Side-chain replacements in a minibinder against a Nonlabens lipocalin

The target was a lipocalin family protein from Nonlabens sp.

Target sequence: MKKFIILFLAITATVFTTSCSDDDEVAPASIQGNWKLTAESEGGVALSLDDCELEQTVSFAAATGSLVILDDDTPPCTYEPLAFTYTLSGTNIEFNVTGIFSFTAQGVIEELTATSLRFRIISDSTDGPIEPGDIIVQTYARQ

Starting minibinder: QRRRRRRRRIRRIIIIIILIQLLRRNPNPQNLIKIIKKLARILGAKNPNELLEILQRSSRSYYRYLFYKIKEILQ

Computed backbone of the complex, before any changes:
Amino acid sequence: MKKFIILFLAITATVFTTSCSDDDEVAPASIQGNWKLTAESEGGVALSLDDCELEQTVSFAAATGSLVILDDDTPPCTYEPLAFTYTLSGTNIEFNVTGIFSFTAQGVIEELTATSLRFRIISDSTDGPIEPGDIIVQTYARQ
Amino acid sequence: QRRRRRRRRIRRIIIIIILIQLLRRNPNPQNLIKIIKKLARILGAKNPNELLEILQRSSRSYYRYLFYKIKEILQ
Repeated sequence: MKKFIILFLAITATVFTTSCSDDDEVAPASIQGNWKLTAESEGGVALSLDDCELEQTVSFAAATGSLVILDDDTPPCTYEPLAFTYTLSGTNIEFNVTGIFSFTAQGVIEELTATSLRFRIISDSTDGPIEPGDIIVQTYARQ
Repeated sequence: QRRRRRRRRIRRIIIIIILIQLLRRNPNPQNLIKIIKKLARILGAKNPNELLEILQRSSRSYYRYLFYKIKEILQ
């Protein structure tokens, strides 16, 4: 009787839920879903976005996505979807647009949470590496 | 205040790609003229002749395609 009680206490003492350490390795937030633009910078300088620009969205499925972007800055606000494919490896994201011309852009994810996505575009297939003063960073909120 | 779009290189390339796709898909001549006017604004051209000069001077395949396509539409 006492031997089994001691064993149960020893087993209980070895039940070692490490609640704080588990946060680090719980599944990372998914990029998949729908995102609405909240901020943009160029060369580290925040841009003033108007109401039309703040309605722009990007969506990601498993390997495809759609960028709904203002096709002209002349009112009324008009938006056109651009379909893309993408790959994600760590924080490195590559966007591909195919058609009569192939266009590829490389970016770095700076933040990805359940509610926030921020990425930097660092190079493209047209002109290669982007100069620091031209680097665009976009911040999105999940919808 | 809104910044000039000419400095937003990657955004400008994306919009040009969209407008090329719209030019290819759109059979309506009035819509084609609207798309050409949008391209002129994005590229800083005041009129169609200036747009064609900007496109002709570039070595980029996008601009060369646009040059010939726009000439075809405007003739």

All structures and binding outcomes described here were predicted by computation, and none was measured.

The first mutant combined R9D and K38R. Binder R9 had formed a salt bridge with target D127, and binder K38 had rested against target D71 and D72, pairing its charge with D71. The modelled interaction got much weaker. R38 kept the D71 bridge and reached target T78, while D9 made no stable contact. Placing an acid near target D127 was the likelier cause, although the replacements were not tested separately.

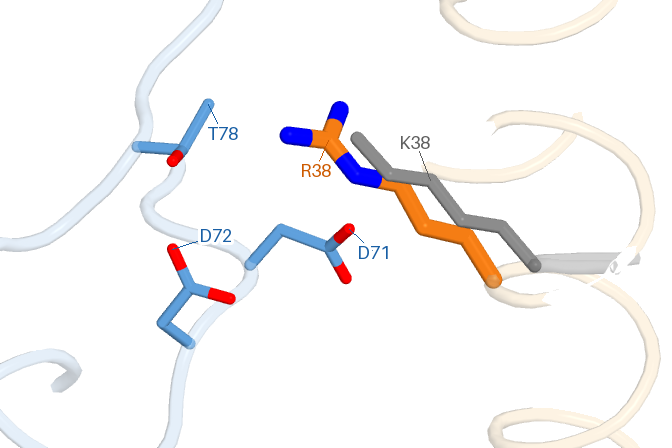
K38R beside target D71, D72 and T78, with the old side chain in gray, the new one in orange and target residues in blue. These views use one predicted model apiece and draw its polar contacts as dashes; the text counts only contacts that most of the models share.

R5W and R9L changed a binder arginine with no lasting target contact and, again, the partner of target D127. This mutant ranked worse than the starting design. Neither new side chain engaged the target. Both an acid and a hydrophobe had now forfeited the salt bridge, which suggested that position 9 benefited from a positive charge.

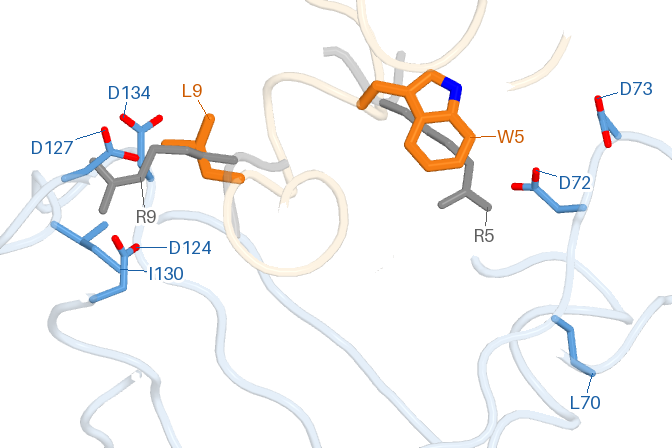
R9L and R5W, with target residues including D124, D127 and D134.

R8Y replaced an arginine that bridged target E40 and E53, and Y62H a tyrosine that lay against target F101. The modelled interface deteriorated. H62 still met F101 and binder R11 gained contact with E53, but Y8 only grazed that glutamate. A neutral ring probably could not substitute for arginine's attraction to the acids, though the histidine may also have contributed.

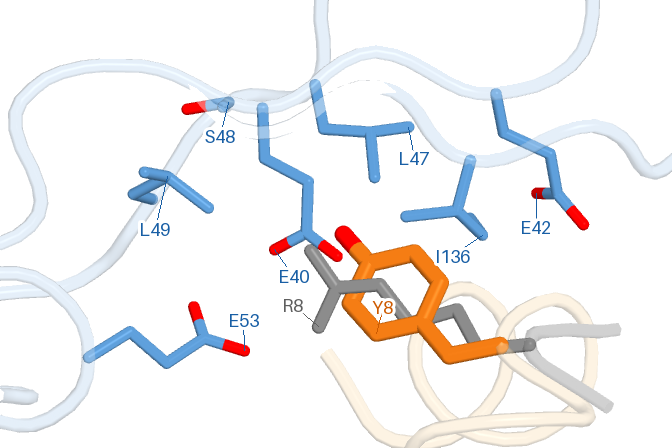
R8Y among target residues including E40, E42, L47 and E53.

In the mutant with R6K and I10F, the old R6 had no regular partner, while I10 sat on binder helix 2 against target I121 and D124. The modelled interaction got stronger, and this became the working design. F10 spread across target F103, A105, I121 and I136, and binder I14 shifted from target L67 to F103. Since K6 stayed out of contact, the gain probably came from the larger ring filling a hydrophobic patch.

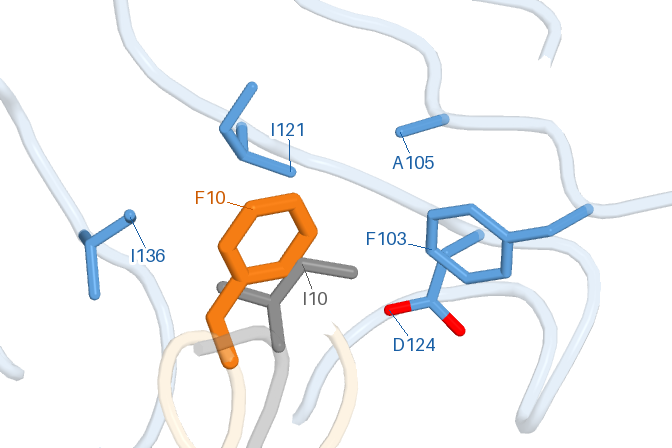
I10F with target F103, A105, I121, D124 and I136.

R2Y, R11Q and I13M were made together. In the working design R2 had no persistent contact, R11 leaned on target I69 and hydrogen-bonded to the backbone of target L70, and I13 touched target F103 and T126. The mutant was far inferior by the score. Y2 found no partner and M13 kept the isoleucine's, but Q11 only brushed target Q56 and I69. Binder R9 also lost a bridge to target D124, and binder F10 lost target I136. The shorter, uncharged glutamine may have loosened this stretch of helix.

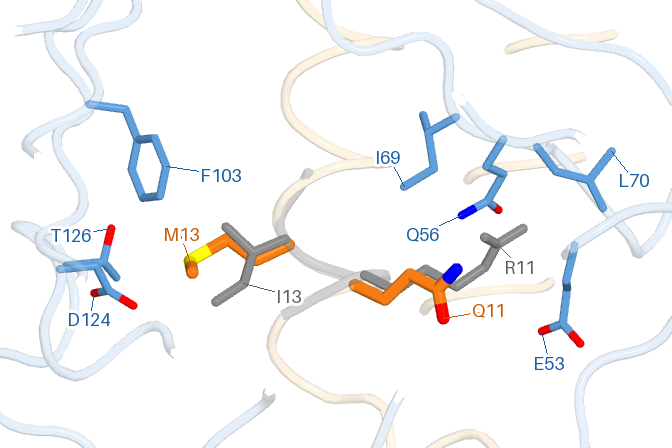
R11Q and I13M, with target residues including Q56, I69, L70, F103 and T126.

R2H and R11W revisited the unengaged R2 and the arginine that held the target L70 backbone. The modelled interface deteriorated sharply. H2 made no contact, whereas W11 hydrogen-bonded to target E40 and lay against L67, I69, I136 and Q138. However, the backbone bond was gone, binder R9 lost target D124 and D134, and binder F10 again lost I136. Position 11 seemed to need arginine's charge and hydrogen bonding more than extra bulk.

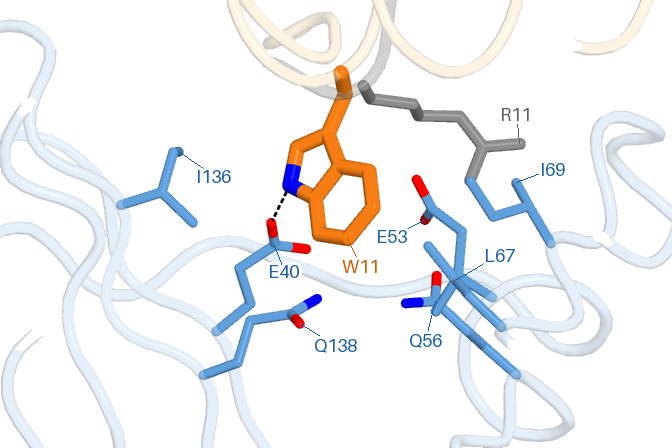
R11W with target residues including E40, L67, I69, I136 and Q138.

I14T altered an isoleucine in contact with target I69 and F103, and S61W a serine at the edge of target F101. The mutant ranked far worse. The complex could not be placed reliably, so no new contacts could be read. A polar threonine in the hydrophobic face or crowding by the tryptophan could each have been responsible.

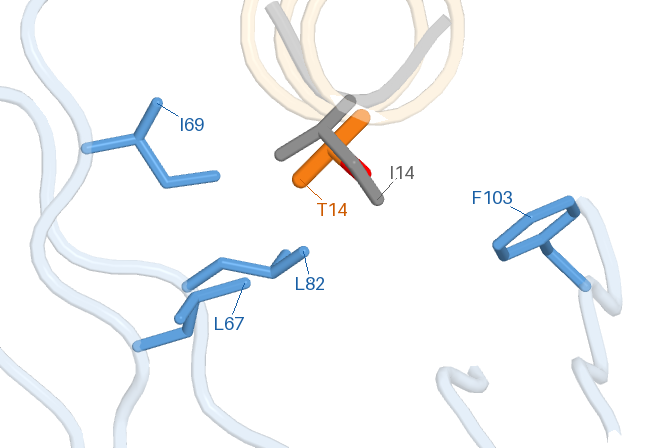
I14T with target L67, I69, L82 and F103.

R5Q was paired with I13M, changing a residue without a target partner and one resting on target F103 and T126. The ranking was essentially unchanged, and the working design was retained. M13 kept both contacts and added target D124, while a few contacts elsewhere lapsed, including the bridge from binder R8 to target E40. Methionine thus appeared tolerable, which made R11Q the stronger suspect in the earlier mutant containing I13M.

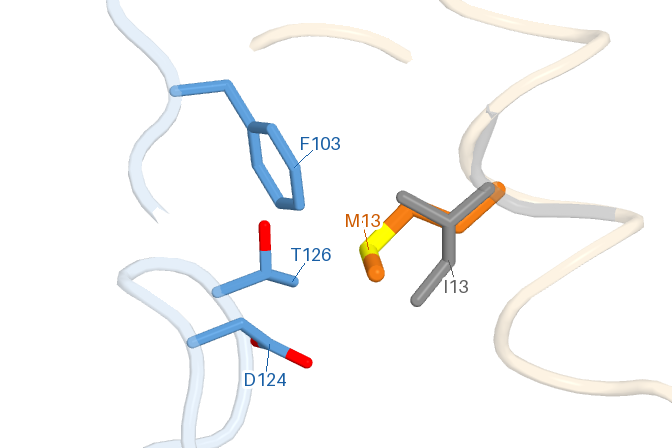
I13M with target F103, D124 and T126.

K38L, R60S and Y62D replaced, respectively, the salt-bridge partner of target D71, an arginine that touched target T126 and bridged D127, and a tyrosine against target F101 and T126. The modelled interaction became far weaker. No dependable binding arrangement emerged. Removing positive charges and adding a negative one probably suited this acidic target poorly, especially with the aspartate taking the place of a ring beside F101.

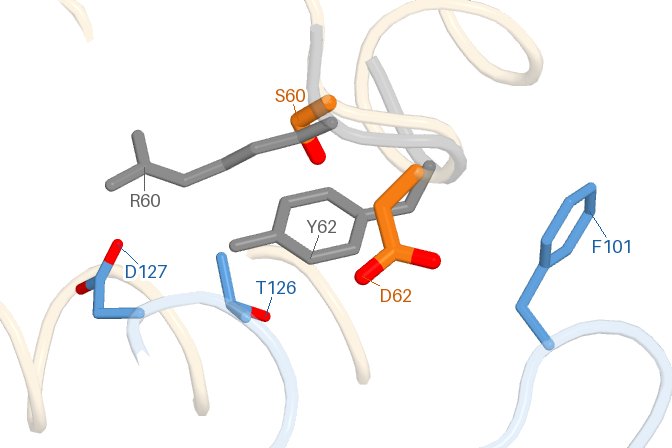
Y62D and R60S with target F101, T126 and D127.

I14L and I15L changed neighbouring isoleucines on binder helix 2, the first against target I69 and F103, the second only skimming target L70 and D71. The modelled interface improved, and both leucines entered the working design. L14 kept its partners and added target L82, while L15 remained peripheral. Leucine branches farther from the backbone, which may have given a better fit at position 14, and its greater preference for helices may have helped at both sites.

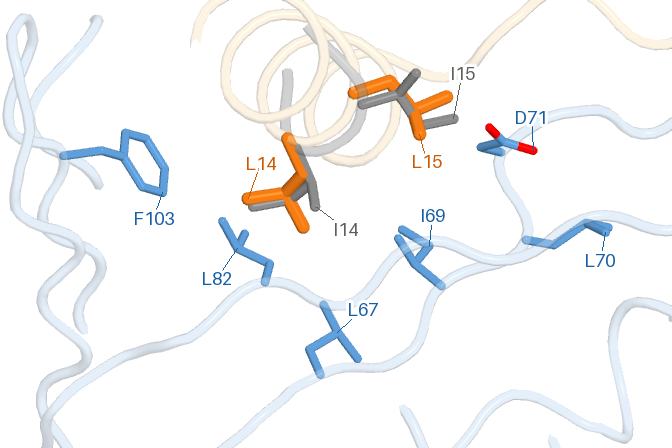
I14L and I15L with target L67, I69, L70, D71, L82 and F103.

L19Y, L22Q and R60W came next. L19 had no consistent target contact, L22 lightly touched target E80, and R60 bridged target D127. The mutant was superior by the score and became the working design. Y19 lay against target D71 and hydrogen-bonded to it, Q22 hydrogen-bonded to E80, and W60 rested on target T126. Binder R11 gained a bond to the D71 backbone, and binder R41 a bridge to that acid. The new polar contacts plausibly outweighed the loss of the D127 bridges from binder positions 9 and 60, but no single replacement could be credited.

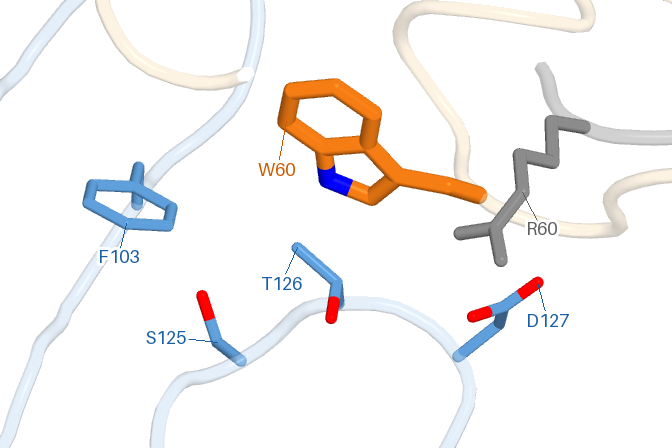
R60W with target F103, S125, T126 and D127.

I18A shortened a side chain lying on target E80 and L82, and I20M changed one that just reached target I100. The modelled interaction got markedly weaker. A18 kept the same neighbours and M20 met target F101, but binder R11 lost its bond to the target D71 backbone and binder S58 its bond to target D127. Alanine probably covered L82 less well, though the methionine could also have disturbed the fit.

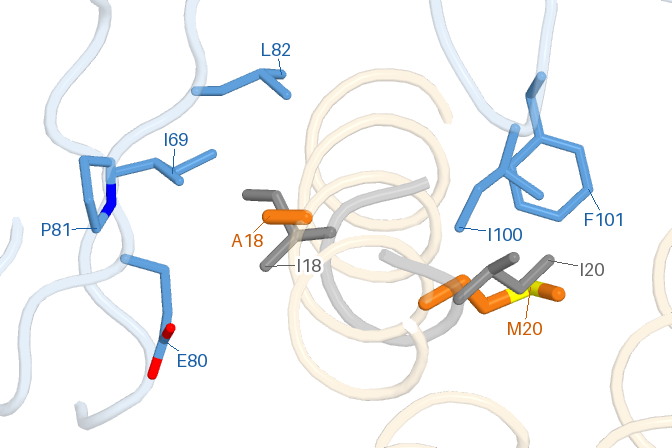
I18A and I20M, with target residues including E80, L82, I100 and F101.

R4F, I13V and Y62L were combined. R4 had no stable partner, I13 contacted target F103 and T126, and Y62 lay across target I100 and F101 with a hydrogen bond to the F101 backbone. This mutant ranked worse. F4 stayed unengaged and V13 kept its contacts, but L62 touched only F101. Binder R11 also lost the target D71 backbone. Leucine has no hydroxyl and a smaller surface than tyrosine, making Y62L a plausible cause.

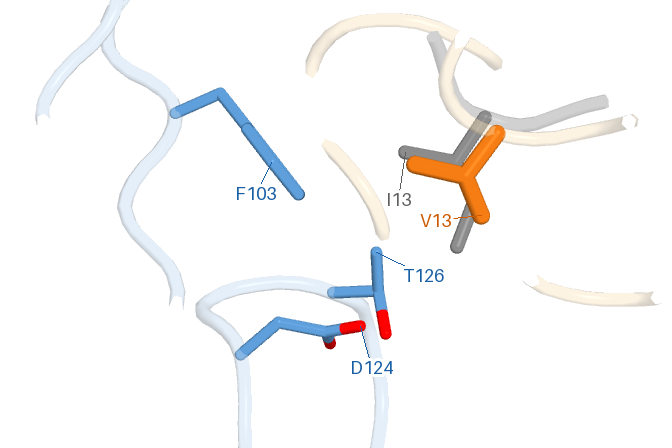
I13V with target F103, D124 and T126.

Y62L was then joined by Y65K, so that both binder tyrosines covering target I100 and F101 were replaced. The modelled interface deteriorated greatly. Each new side chain reached F101 alone, the backbone hydrogen bond disappeared, and binder S61 lost F101. This hydrophobic target loop appeared to favor broad aromatic cover.

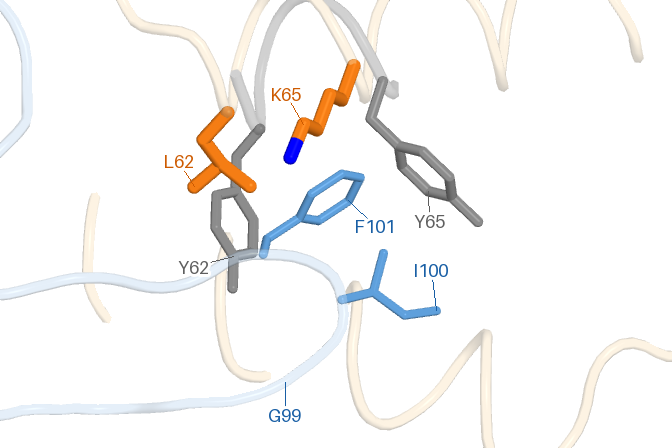
Y62L and Y65K with target G99, I100 and F101.

I13V, I20M and Y62L together changed the residue on target F103 and T126, the one grazing target I100, and the tyrosine bonded to the target F101 backbone. The result was far inferior by the score. V13 held its contacts, M20 had no lasting partner, and L62 again lost I100 and the hydrogen bond. Binder R11 and Y19 also lost their hydrogen bonds to target D71. The drop exceeded that of the similar mutant with R4F, hinting that I20M added a cost, although its own contacts did not explain why.

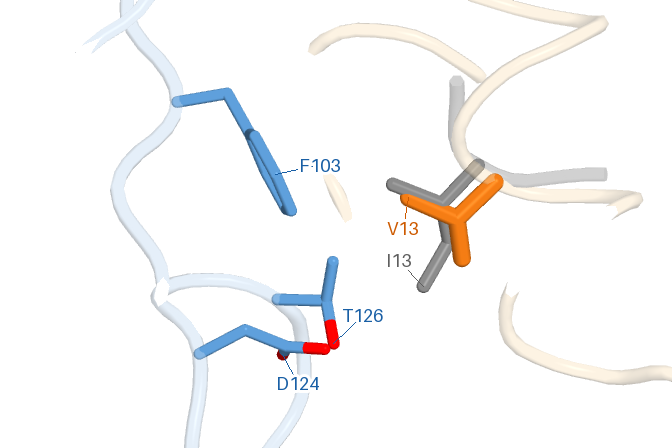
I13V alongside target F103, D124 and T126.

R5T and I13V changed the unpartnered R5 and the isoleucine on target F103 and T126. The modelled interaction stayed about the same, and the working design was kept. T5 made no contact, and V13 preserved both. Valine therefore seemed acceptable, pointing to its companion replacements as the source of the earlier declines.

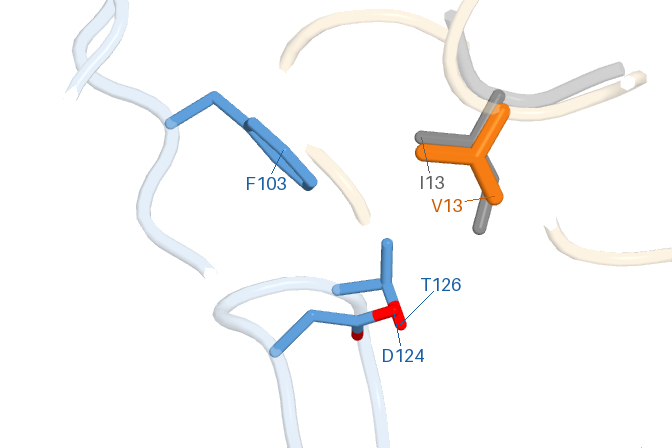
I13V shown with target F103, D124 and T126.

I18F enlarged the residue on target E80 and L82, while Y62V replaced the tyrosine spanning target I100 and F101. The mutant ranked worse. F18 exchanged L82 for target P81, and V62 kept only F101. Binder R11 gained a bridge to target E53 but lost its bonds to the target L70 and D71 backbone, and binder Q22 lost its bond to E80. The ring may have displaced the helix, though losing Y62 could also account for the decline.

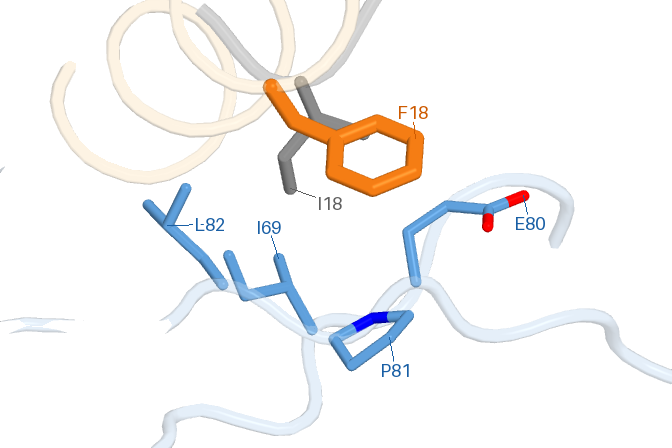
I18F with target I69, E80, P81 and L82.

The best design overall carried R6K, I10F, I14L, I15L, L19Y, L22Q and R60W. It ranked far better than the starting design, and its interface was predicted with confidence.

Final sequence: QRRRRKRRRFRRILLIIIYIQQLRRNPNPQNLIKIIKKLARILGAKNPNELLEILQRSSWSYYRYLFYKIKEILQ

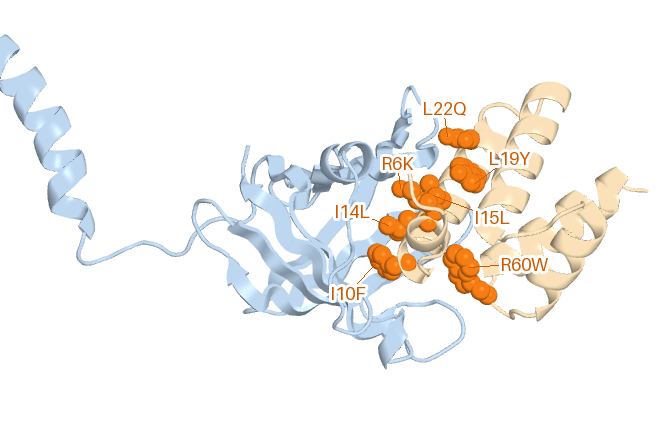
The whole final complex, with the target in pale blue, the binder in pale orange and the side chains that differ from the start as orange spheres.

Against this target, the predictions favor a helix with a hydrophobic face bordered by charged and polar groups. That face has an aromatic residue at binder position 10 for target F103, A105, I121 and I136, leucine at 14 for target I69 and L82, and isoleucines at 17 and 18 for target F103 and L82, respectively. Position 13 accepts isoleucine, valine or methionine. Around it, the preferred design has binder R8 facing target E40 and E53, R9 facing target D124, R11 bonding to the target L70 and D71 backbone, and K38 and R41 beside target D71 and D72. Hydrogen-bond donors at binder positions 19 and 22 suit target D71 and E80. Binder W60 rests on target T126, and tyrosines at 62 and 65 cover target I100 and F101.

The predictions argue against removing arginine at binder positions 8, 9 or 11, adding acids at the interface, or giving up the tyrosines at 62 and 65. They also discourage a polar residue at 14, a much smaller or larger one at 18, and methionine at 20. These preferences remain inferences, because every mutant carried more than one replacement.